Client: A lone histidine sits beside a leucine in a loop at the binding site of my target, a bacterial 2Fe-2S ferredoxin-type domain-containing protein. What does an antibody Fv need in order to fit there?

The target sequence is: MAVYKVTFLPMNVTVEVDPAKFPLQEDGLPGSILDIALGNNIDLQHNCGGKCACTTCHVIVRSAAENLSKMEEDEEDRLDTAEGLTLHSRLGCQAVVGGDVVVEIPPSGRGGHKAPD

The starting Fv is: VH: EVQLQESGPSLVKPSQTLSLTCSVTGDSSTSNYWSWIRKFPGNKLEYMGYIFLKRLIVYHPSLKSRISITRDTSKNQHYLQLSSVTTEDTATYYCANGLLEYWGEGTLVTVSA VL: DIVLTQSPATLSVTPGDSVSLSCRASQSVTNFLHWYQQKSHESPRLLIKYASTLASGIPSRFSGSGSGTDFTLSINSVETEDFGMYFCQQDSDAPQTFGGGTKLEIK

The predicted pose of the binder on its target:
């Protein structure tokens, strides 16, 4: 059975996840960076609830981008509006993990800002 | 499968603007990332810049004052403009897409009086 | 700018030899390091992506290894069609950069 190591920066936390157990949480695609972050108590903003309707779950891939699912057209359209967009940017709610990966949560996606209710 | 083809003049005079078109055909799931690269005499490659999605445009710092990369999604084309050219801009120009998996055939552009 | 230093500049081998080409980065690029082959009068061809992943359609005699700053392209049992230029390229940080290349030539 394959276990994936997902590392979150800048906090430098690595979690091990079993793809047979996806989804870990309700928000984001099963096995997405967001799903994994929420299931492992990593603070990642998701104002739209992980529905590809905002950019607050924006992450920047720092290693092994080939281990994330392909970006689909609705992710592309939404991601294009992100503040601080880079070549390695993804929406954490859409990027499904298929192997070891390292992502960075930009400052706008950290700090416990949560939508009311 | 994706195919790319550069088009434009093969000879440009010093101080003019070099304009090239990259035409893309075929099915492309990586059509959100478009690059221009050039190869100088002596086998040196320079990554000139790229456009990612619609709004992220990044240029090589040495070219920043003279380069423009744009795209027309309705025509499935992207464009390179390089102003104020000199003989040092003589090179083979390539367009490429995705993780540089697909390259055009390249077009030699000579800058000469 | 991240400088990629390739060595050797020229490597002369006999078909059937196994070879390794080096690419060293001036700062870490993690695994955002890619390898290309360019033969005379052809466009570059992607060989290895993300340091070690073989690109589609590339023979298994090619392999890549390394992470961070030190990378190696290996060719097991060089064939006559493998002679040409080899370039590494990083896209970890802007501006993206290429190495100076290694020429693989027949001895």

Consultant: All the structures here are computed, so every effect on binding is a prediction rather than a measurement. Numbering runs sequentially along each chain, without an antibody scheme, and I mark antibody residues as heavy or light.

Your pair is target His88 and Leu87. Heavy Tyr33, Tyr50 and Phe52 gather around the leucine, while light Phe32 and Asp91 meet the histidine. The heavy chain also reaches an acidic target helix bearing Glu76, Asp77 and Asp80, and the light chain covers the target from Val61 to Glu66. Each step modifies the template, meaning the best design so far.

Client: What happens with heavy Asn32Phe + heavy Phe52Met?

Consultant: Predicted binding is much weaker. In the template, heavy Asn32 hydrogen-bonds to target Glu76, and heavy Phe52 rests against target Thr86 and Leu87. The variant cannot be placed reliably, so its contacts are unknown. Losing a hydrogen-bond donor or trading a flat ring for a flexible chain could each be responsible.

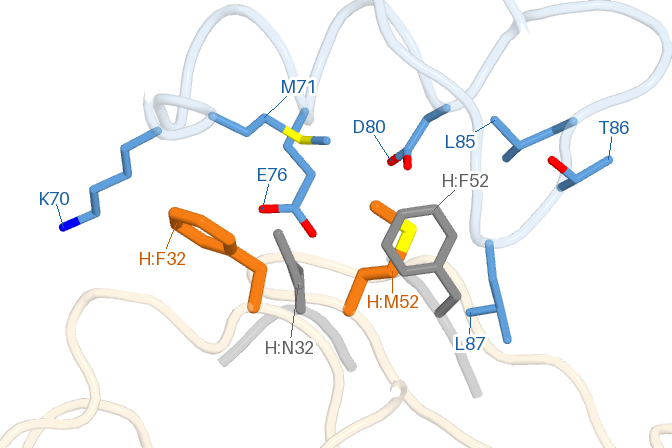
Heavy Asn32Phe + heavy Phe52Met near target Glu76, Thr86 and Leu87, with old side chains gray, new ones orange and target residues blue. Only one of the repeated predictions is pictured each time, with dashes for its possible hydrogen bonds; the text goes by what most predictions agree on, which may be fewer bonds.

Client: And heavy Asn32Tyr + heavy Tyr50Leu + light Phe32Lys?

Consultant: The predicted effect is strongly negative, and no dependable pose emerges. Besides replacing the amide at target Glu76, this removes the heavy Tyr50 ring from target Leu87 and the light Phe32 ring from target Val61, Arg62, Ser63, Ala65 and His88. Lysine seems a poor substitute beside an arginine, but the blame cannot be divided.

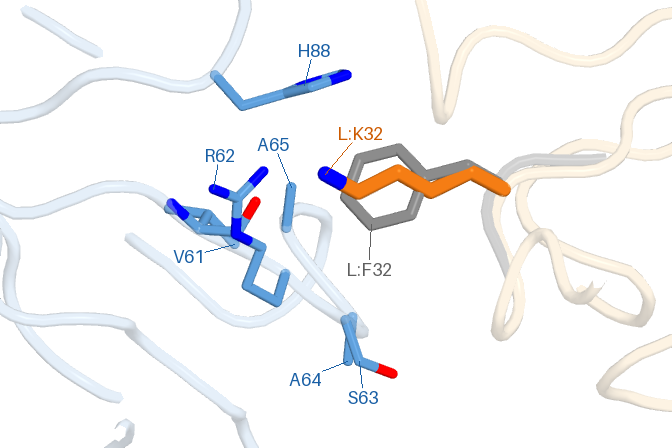
Light Phe32Lys, laid onto the template's pose, with target Val61 through Ala65 and His88.

Client: What about heavy Phe52Tyr alone?

Consultant: Predicted binding is reduced. This CDR-H2 ring still lies against target Thr86 and Leu87, and it adds a hydrogen bond to the Leu87 backbone. The contacts therefore don't explain the loss. One possibility is that, in these surroundings, the bond fails to repay the cost of taking a hydroxyl out of water.

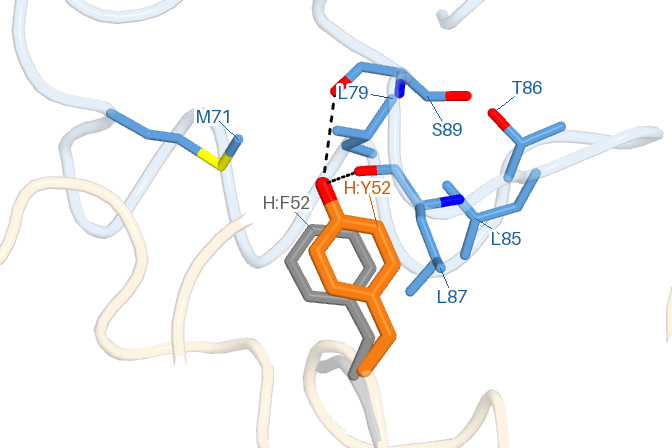
Heavy Phe52Tyr beside target Leu85, Thr86 and Leu87.

Client: How does light Thr30Ile + light Ser92Gly fare?

Consultant: It is predicted to be very harmful. Light Thr30 in CDR-L1 hydrogen-bonds to the backbone of target Arg62, while light Ser92 in CDR-L3 only grazes target His88. Isoleucine has no hydroxyl, and glycine may loosen its loop. Both explanations are inferences, since the variant's placement is uncertain.

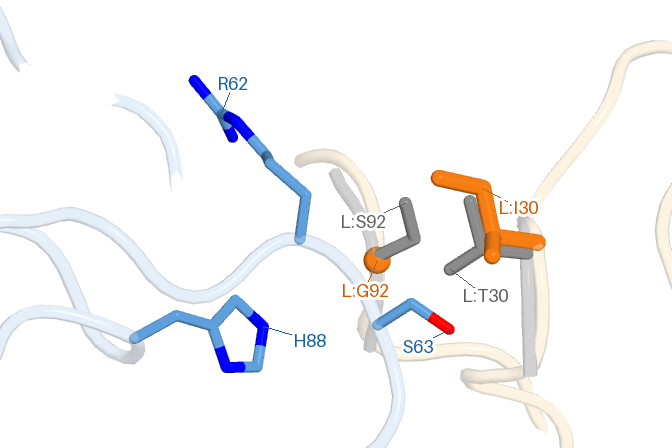
Light Thr30Ile + light Ser92Gly, laid onto the template's pose, near target Arg62, Ser63 and His88.

Client: What does heavy Asn32Val do?

Consultant: It weakens predicted binding. Valine at this CDR-H1 position still touches target Glu76 but cannot hydrogen-bond through its side chain, and a new contact between heavy Thr30 and target Lys70 does not compensate. Because the mutation stands alone, it suggests that the carboxylate prefers a polar partner to a hydrocarbon of similar size.

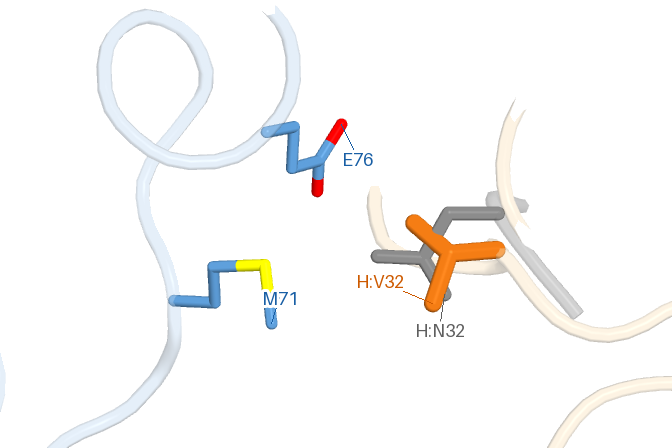
Heavy Asn32Val with target Met71 and Glu76.

Client: Suppose the step is heavy Asn32Thr + heavy Arg55Tyr.

Consultant: Predicted binding is greatly reduced. The template's heavy Arg55, in CDR-H2, lies against target Asp80 and bonds to it through its own backbone. Tyrosine removes a positive charge beside the acidic helix, and threonine may not reach target Glu76 as asparagine does. There is no trustworthy pose to check either idea against.

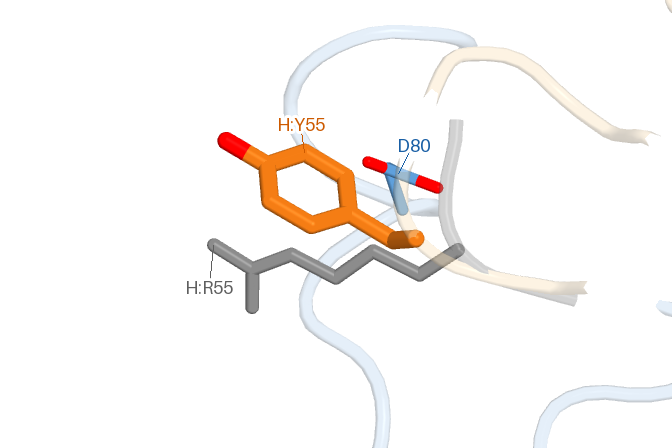
Heavy Arg55Tyr, laid onto the template's pose, beside target Asp80.

Client: What comes of light Tyr50Arg + light Gln96Leu?

Consultant: The predicted effect is negative. Light Tyr50 in CDR-L2 covers target Ala65 and Glu66, and arginine exchanges that packing for a salt bridge to Glu66. Light position 96 only brushes target Leu87 either way. Elsewhere, heavy Lys54 gains a salt bridge to target Asp77, while light Phe32 loses target Ser63. The ion pairs may be worth less than the lost packing, although the leucine could also contribute.

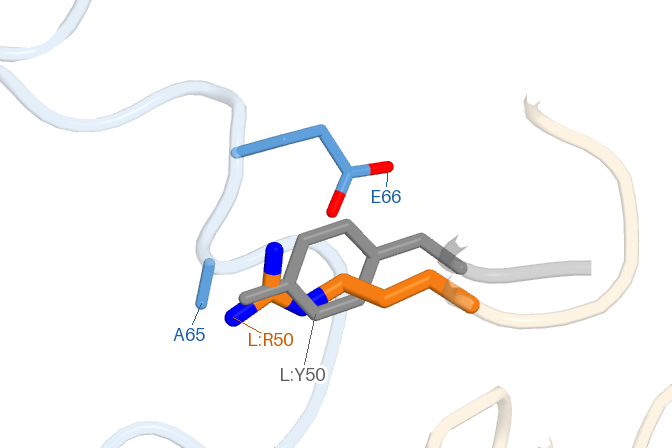
Light Tyr50Arg with target Ala65 and Glu66.

Client: And heavy Tyr33Arg + heavy Phe52Tyr?

Consultant: Predicted binding is improved, and this becomes the template. Heavy Arg33 in CDR-H1 leans on target Leu87 as the tyrosine did. Heavy Tyr52 keeps its contacts with target Thr86 and Leu87 and again bonds to the Leu87 backbone. Heavy Asn32 loses its packing against target Glu76 but retains the hydrogen bond.

Since heavy Phe52Tyr alone is predicted to be harmful, the arginine appears to make the difference, either independently or by giving the hydroxyl better surroundings. Its charge may also suit this acidic target, though it forms no modelled salt bridge.

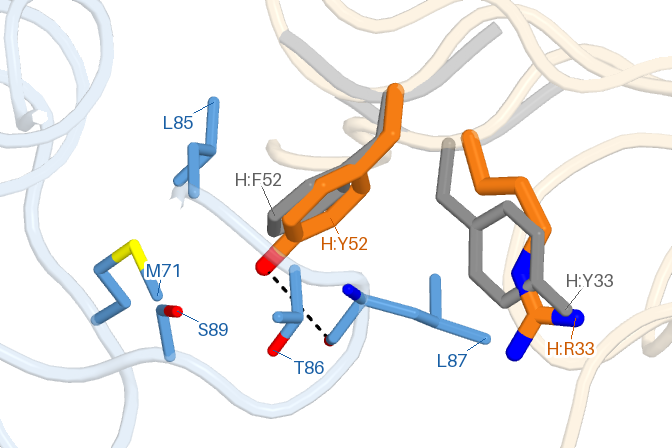
Heavy Tyr33Arg + heavy Phe52Tyr around target Thr86 and Leu87.

Client: How about light Phe32Trp + light Ser92Arg?

Consultant: Predicted binding is weaker than the new template's. Tryptophan keeps target Val61, Arg62, Ser63 and His88 but gives up Ala65. Light Arg92 makes a backbone hydrogen bond to His88, which the serine only skimmed, yet brings its positive charge close to target Arg62. Repulsion, a poorer ring fit or both may be the cause.

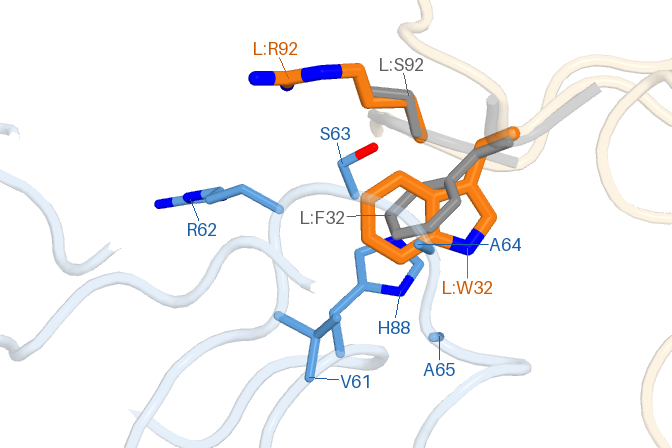
Light Phe32Trp + light Ser92Arg near target Arg62, Ala65 and His88.

Client: What follows from heavy Tyr52Phe + light Asp91Asn + light Gln96Ile?

Consultant: A large reduction in predicted binding. Heavy Phe52 touches target Leu85 as well as Thr86 and Leu87, but the bond to the Leu87 backbone is gone. Light Asn91 preserves the backbone bond to target His88, and light position 96 stays marginal to Leu87. Meanwhile light Thr30 slips off target Ser63, and light Phe32 off target Ala65. The lost hydroxyl or the aspartate's charge might help organize the loops, but this step isolates neither.

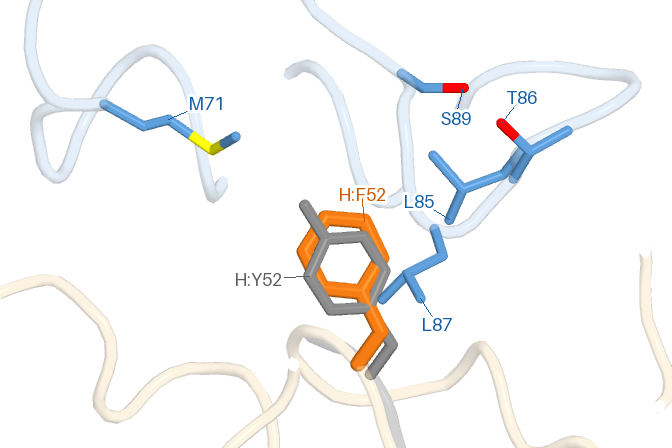
Heavy Tyr52Phe with target Leu85, Thr86 and Leu87.

Client: What is the effect of light Phe32Thr + light Tyr50His?

Consultant: The pair is predicted to be severely harmful. Where light Phe32 spans the patch from target Val61 to Ala65 and across to His88, threonine keeps only a faint touch on His88. Light His50 holds target Glu66 but loses Ala65. Both replacements are smaller, so I infer that this surface needs broad aromatic cover.

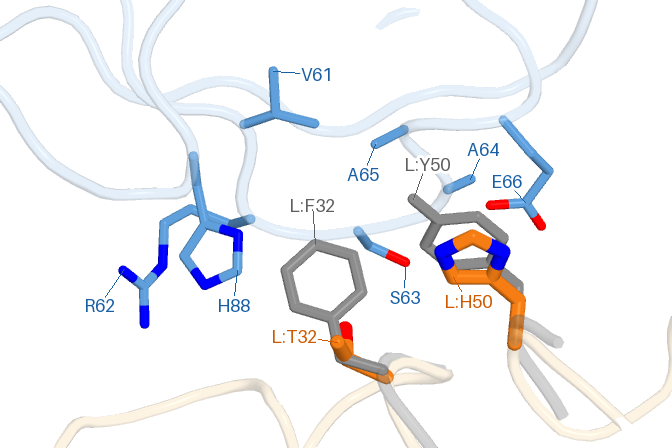
Light Phe32Thr + light Tyr50His with target Val61 through Glu66 and His88.

Client: And light Ala94Glu?

Consultant: The predicted effect is positive, so the mutation joins the template. The alanine in CDR-L3 has no consistent target contact, and glutamate only just reaches target Leu87. That hardly accounts for the gain. An influence on the antibody's own loops is possible but unproven.

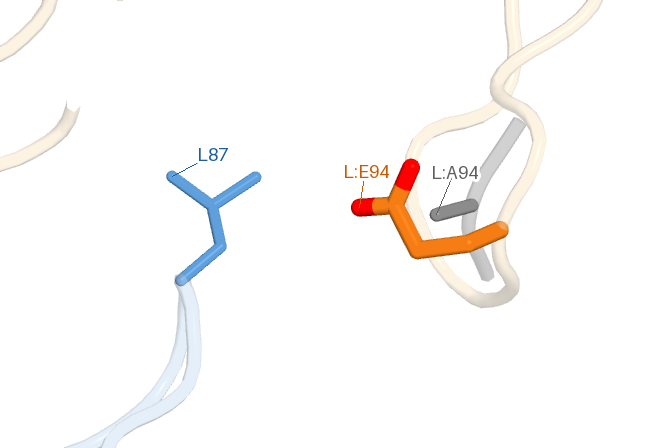
Light Ala94Glu near target Leu87.

Client: What does light Ser92Thr bring?

Consultant: Predicted binding is essentially unchanged, and the template keeps serine. Both small hydroxyl-bearing residues sit at the fringe of target His88, so the extra methyl group seems to find neither an obstacle nor a useful contact.

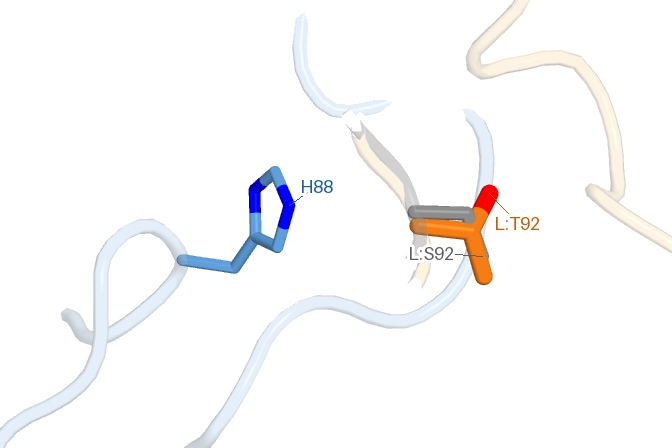
Light Ser92Thr beside target His88.

Client: How does heavy Thr30Ser + light Asn31Asp + light Gln96Ile turn out?

Consultant: Predicted binding is stronger, and all three mutations enter the template. Heavy position 30 gives up a glancing contact with target Glu76, and light position 96 still scarcely meets target Leu87. Light Asp31 in CDR-L1 keeps the hydrogen bond to the backbone of target Ala64 but drops the one to target Glu66, which now packs against and bonds to light Thr53.

The aspartate may nudge that glutamate toward its new partner, but no single mutation can be credited. Light Gln96Ile also appears in an earlier combination with much weaker predicted binding.

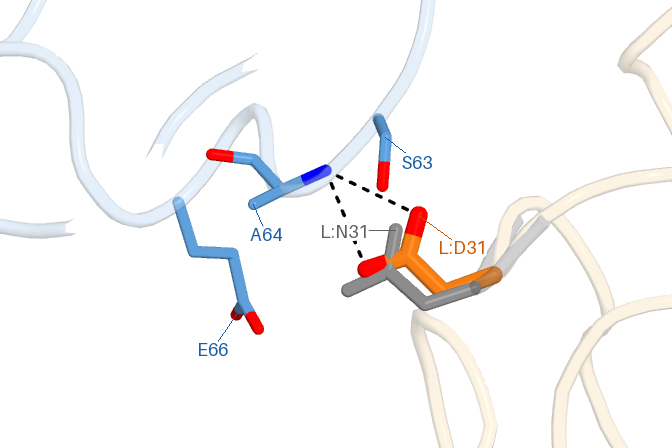
Light Asn31Asp with target Ser63, Ala64 and Glu66.

Client: What about heavy Tyr50Asp?

Consultant: It is predicted to be harmful, so the tyrosine stays. Its ring in CDR-H2 presses against target Leu87, which aspartate hardly reaches. Heavy Asn32 regains packing against target Glu76 without making up the difference. A short, charged side chain is probably a poor neighbour for the leucine.

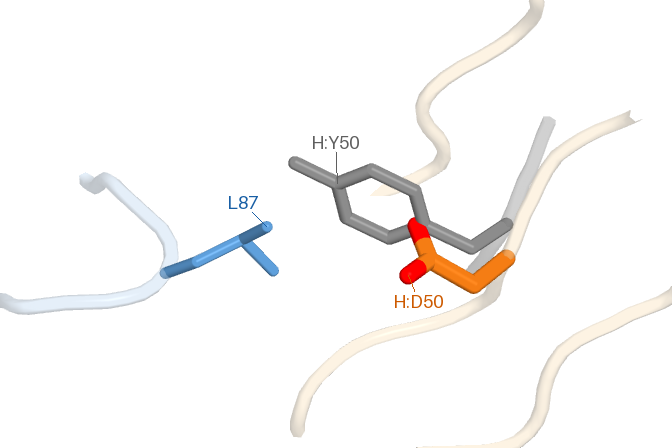
Heavy Tyr50Asp beside target Leu87.

Client: Which design is best overall?

Consultant: The one carrying heavy Thr30Ser + Tyr33Arg + Phe52Tyr and light Asn31Asp + Ala94Glu + Gln96Ile. Its predicted binding is much stronger than the starting Fv's, and its interface is modelled with confidence.

Its sequence is: VH: EVQLQESGPSLVKPSQTLSLTCSVTGDSSSSNRWSWIRKFPGNKLEYMGYIYLKRLIVYHPSLKSRISITRDTSKNQHYLQLSSVTTEDTATYYCANGLLEYWGEGTLVTVSA VL: DIVLTQSPATLSVTPGDSVSLSCRASQSVTDFLHWYQQKSHESPRLLIKYASTLASGIPSRFSGSGSGTDFTLSINSVETEDFGMYFCQQDSDEPITFGGGTKLEIK

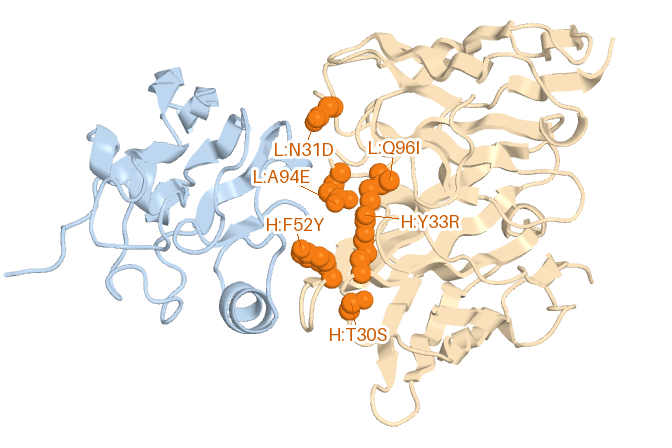
The whole final complex, with the target pale blue, the antibody pale orange and side chains that differ from the start as orange spheres.

Client: So what does this target want from a binder?

Consultant: Around target Leu87, the predictions favor large side chains: a ring at heavy 50, and arginine at heavy 33 together with tyrosine at heavy 52. That tyrosine's bond to the target backbone is absent from the final model, so its packing is the steadier feature.

Along the acidic helix, they favor keeping heavy Asn32 as a hydrogen-bond donor to target Glu76. In the final model, heavy Lys54 pairs with target Asp77, and heavy Arg55 bonds to target Asp80 and Ala82. Heavy Leu53 and Leu56 supply hydrophobic contact around target Leu85, though no step tests them.

On the light chain, they favor Phe32 between target Arg62 and His88, Tyr50 over target Ala65 and Glu66, and small polar residues at 30 and 31 that bond to the target backbone. Light Thr53 partners target Glu66, light Asp91 meets target Leu87 and His88, and glutamate is preferred to alanine at light 94 for unclear reasons.

They argue against shrinking the aromatic residues, making heavy 32 hydrophobic or placing positive charge beside target Arg62, although much of that evidence comes from combined mutations. An added hydrogen bond or salt bridge does not by itself mean stronger predicted binding, especially when it costs existing packing.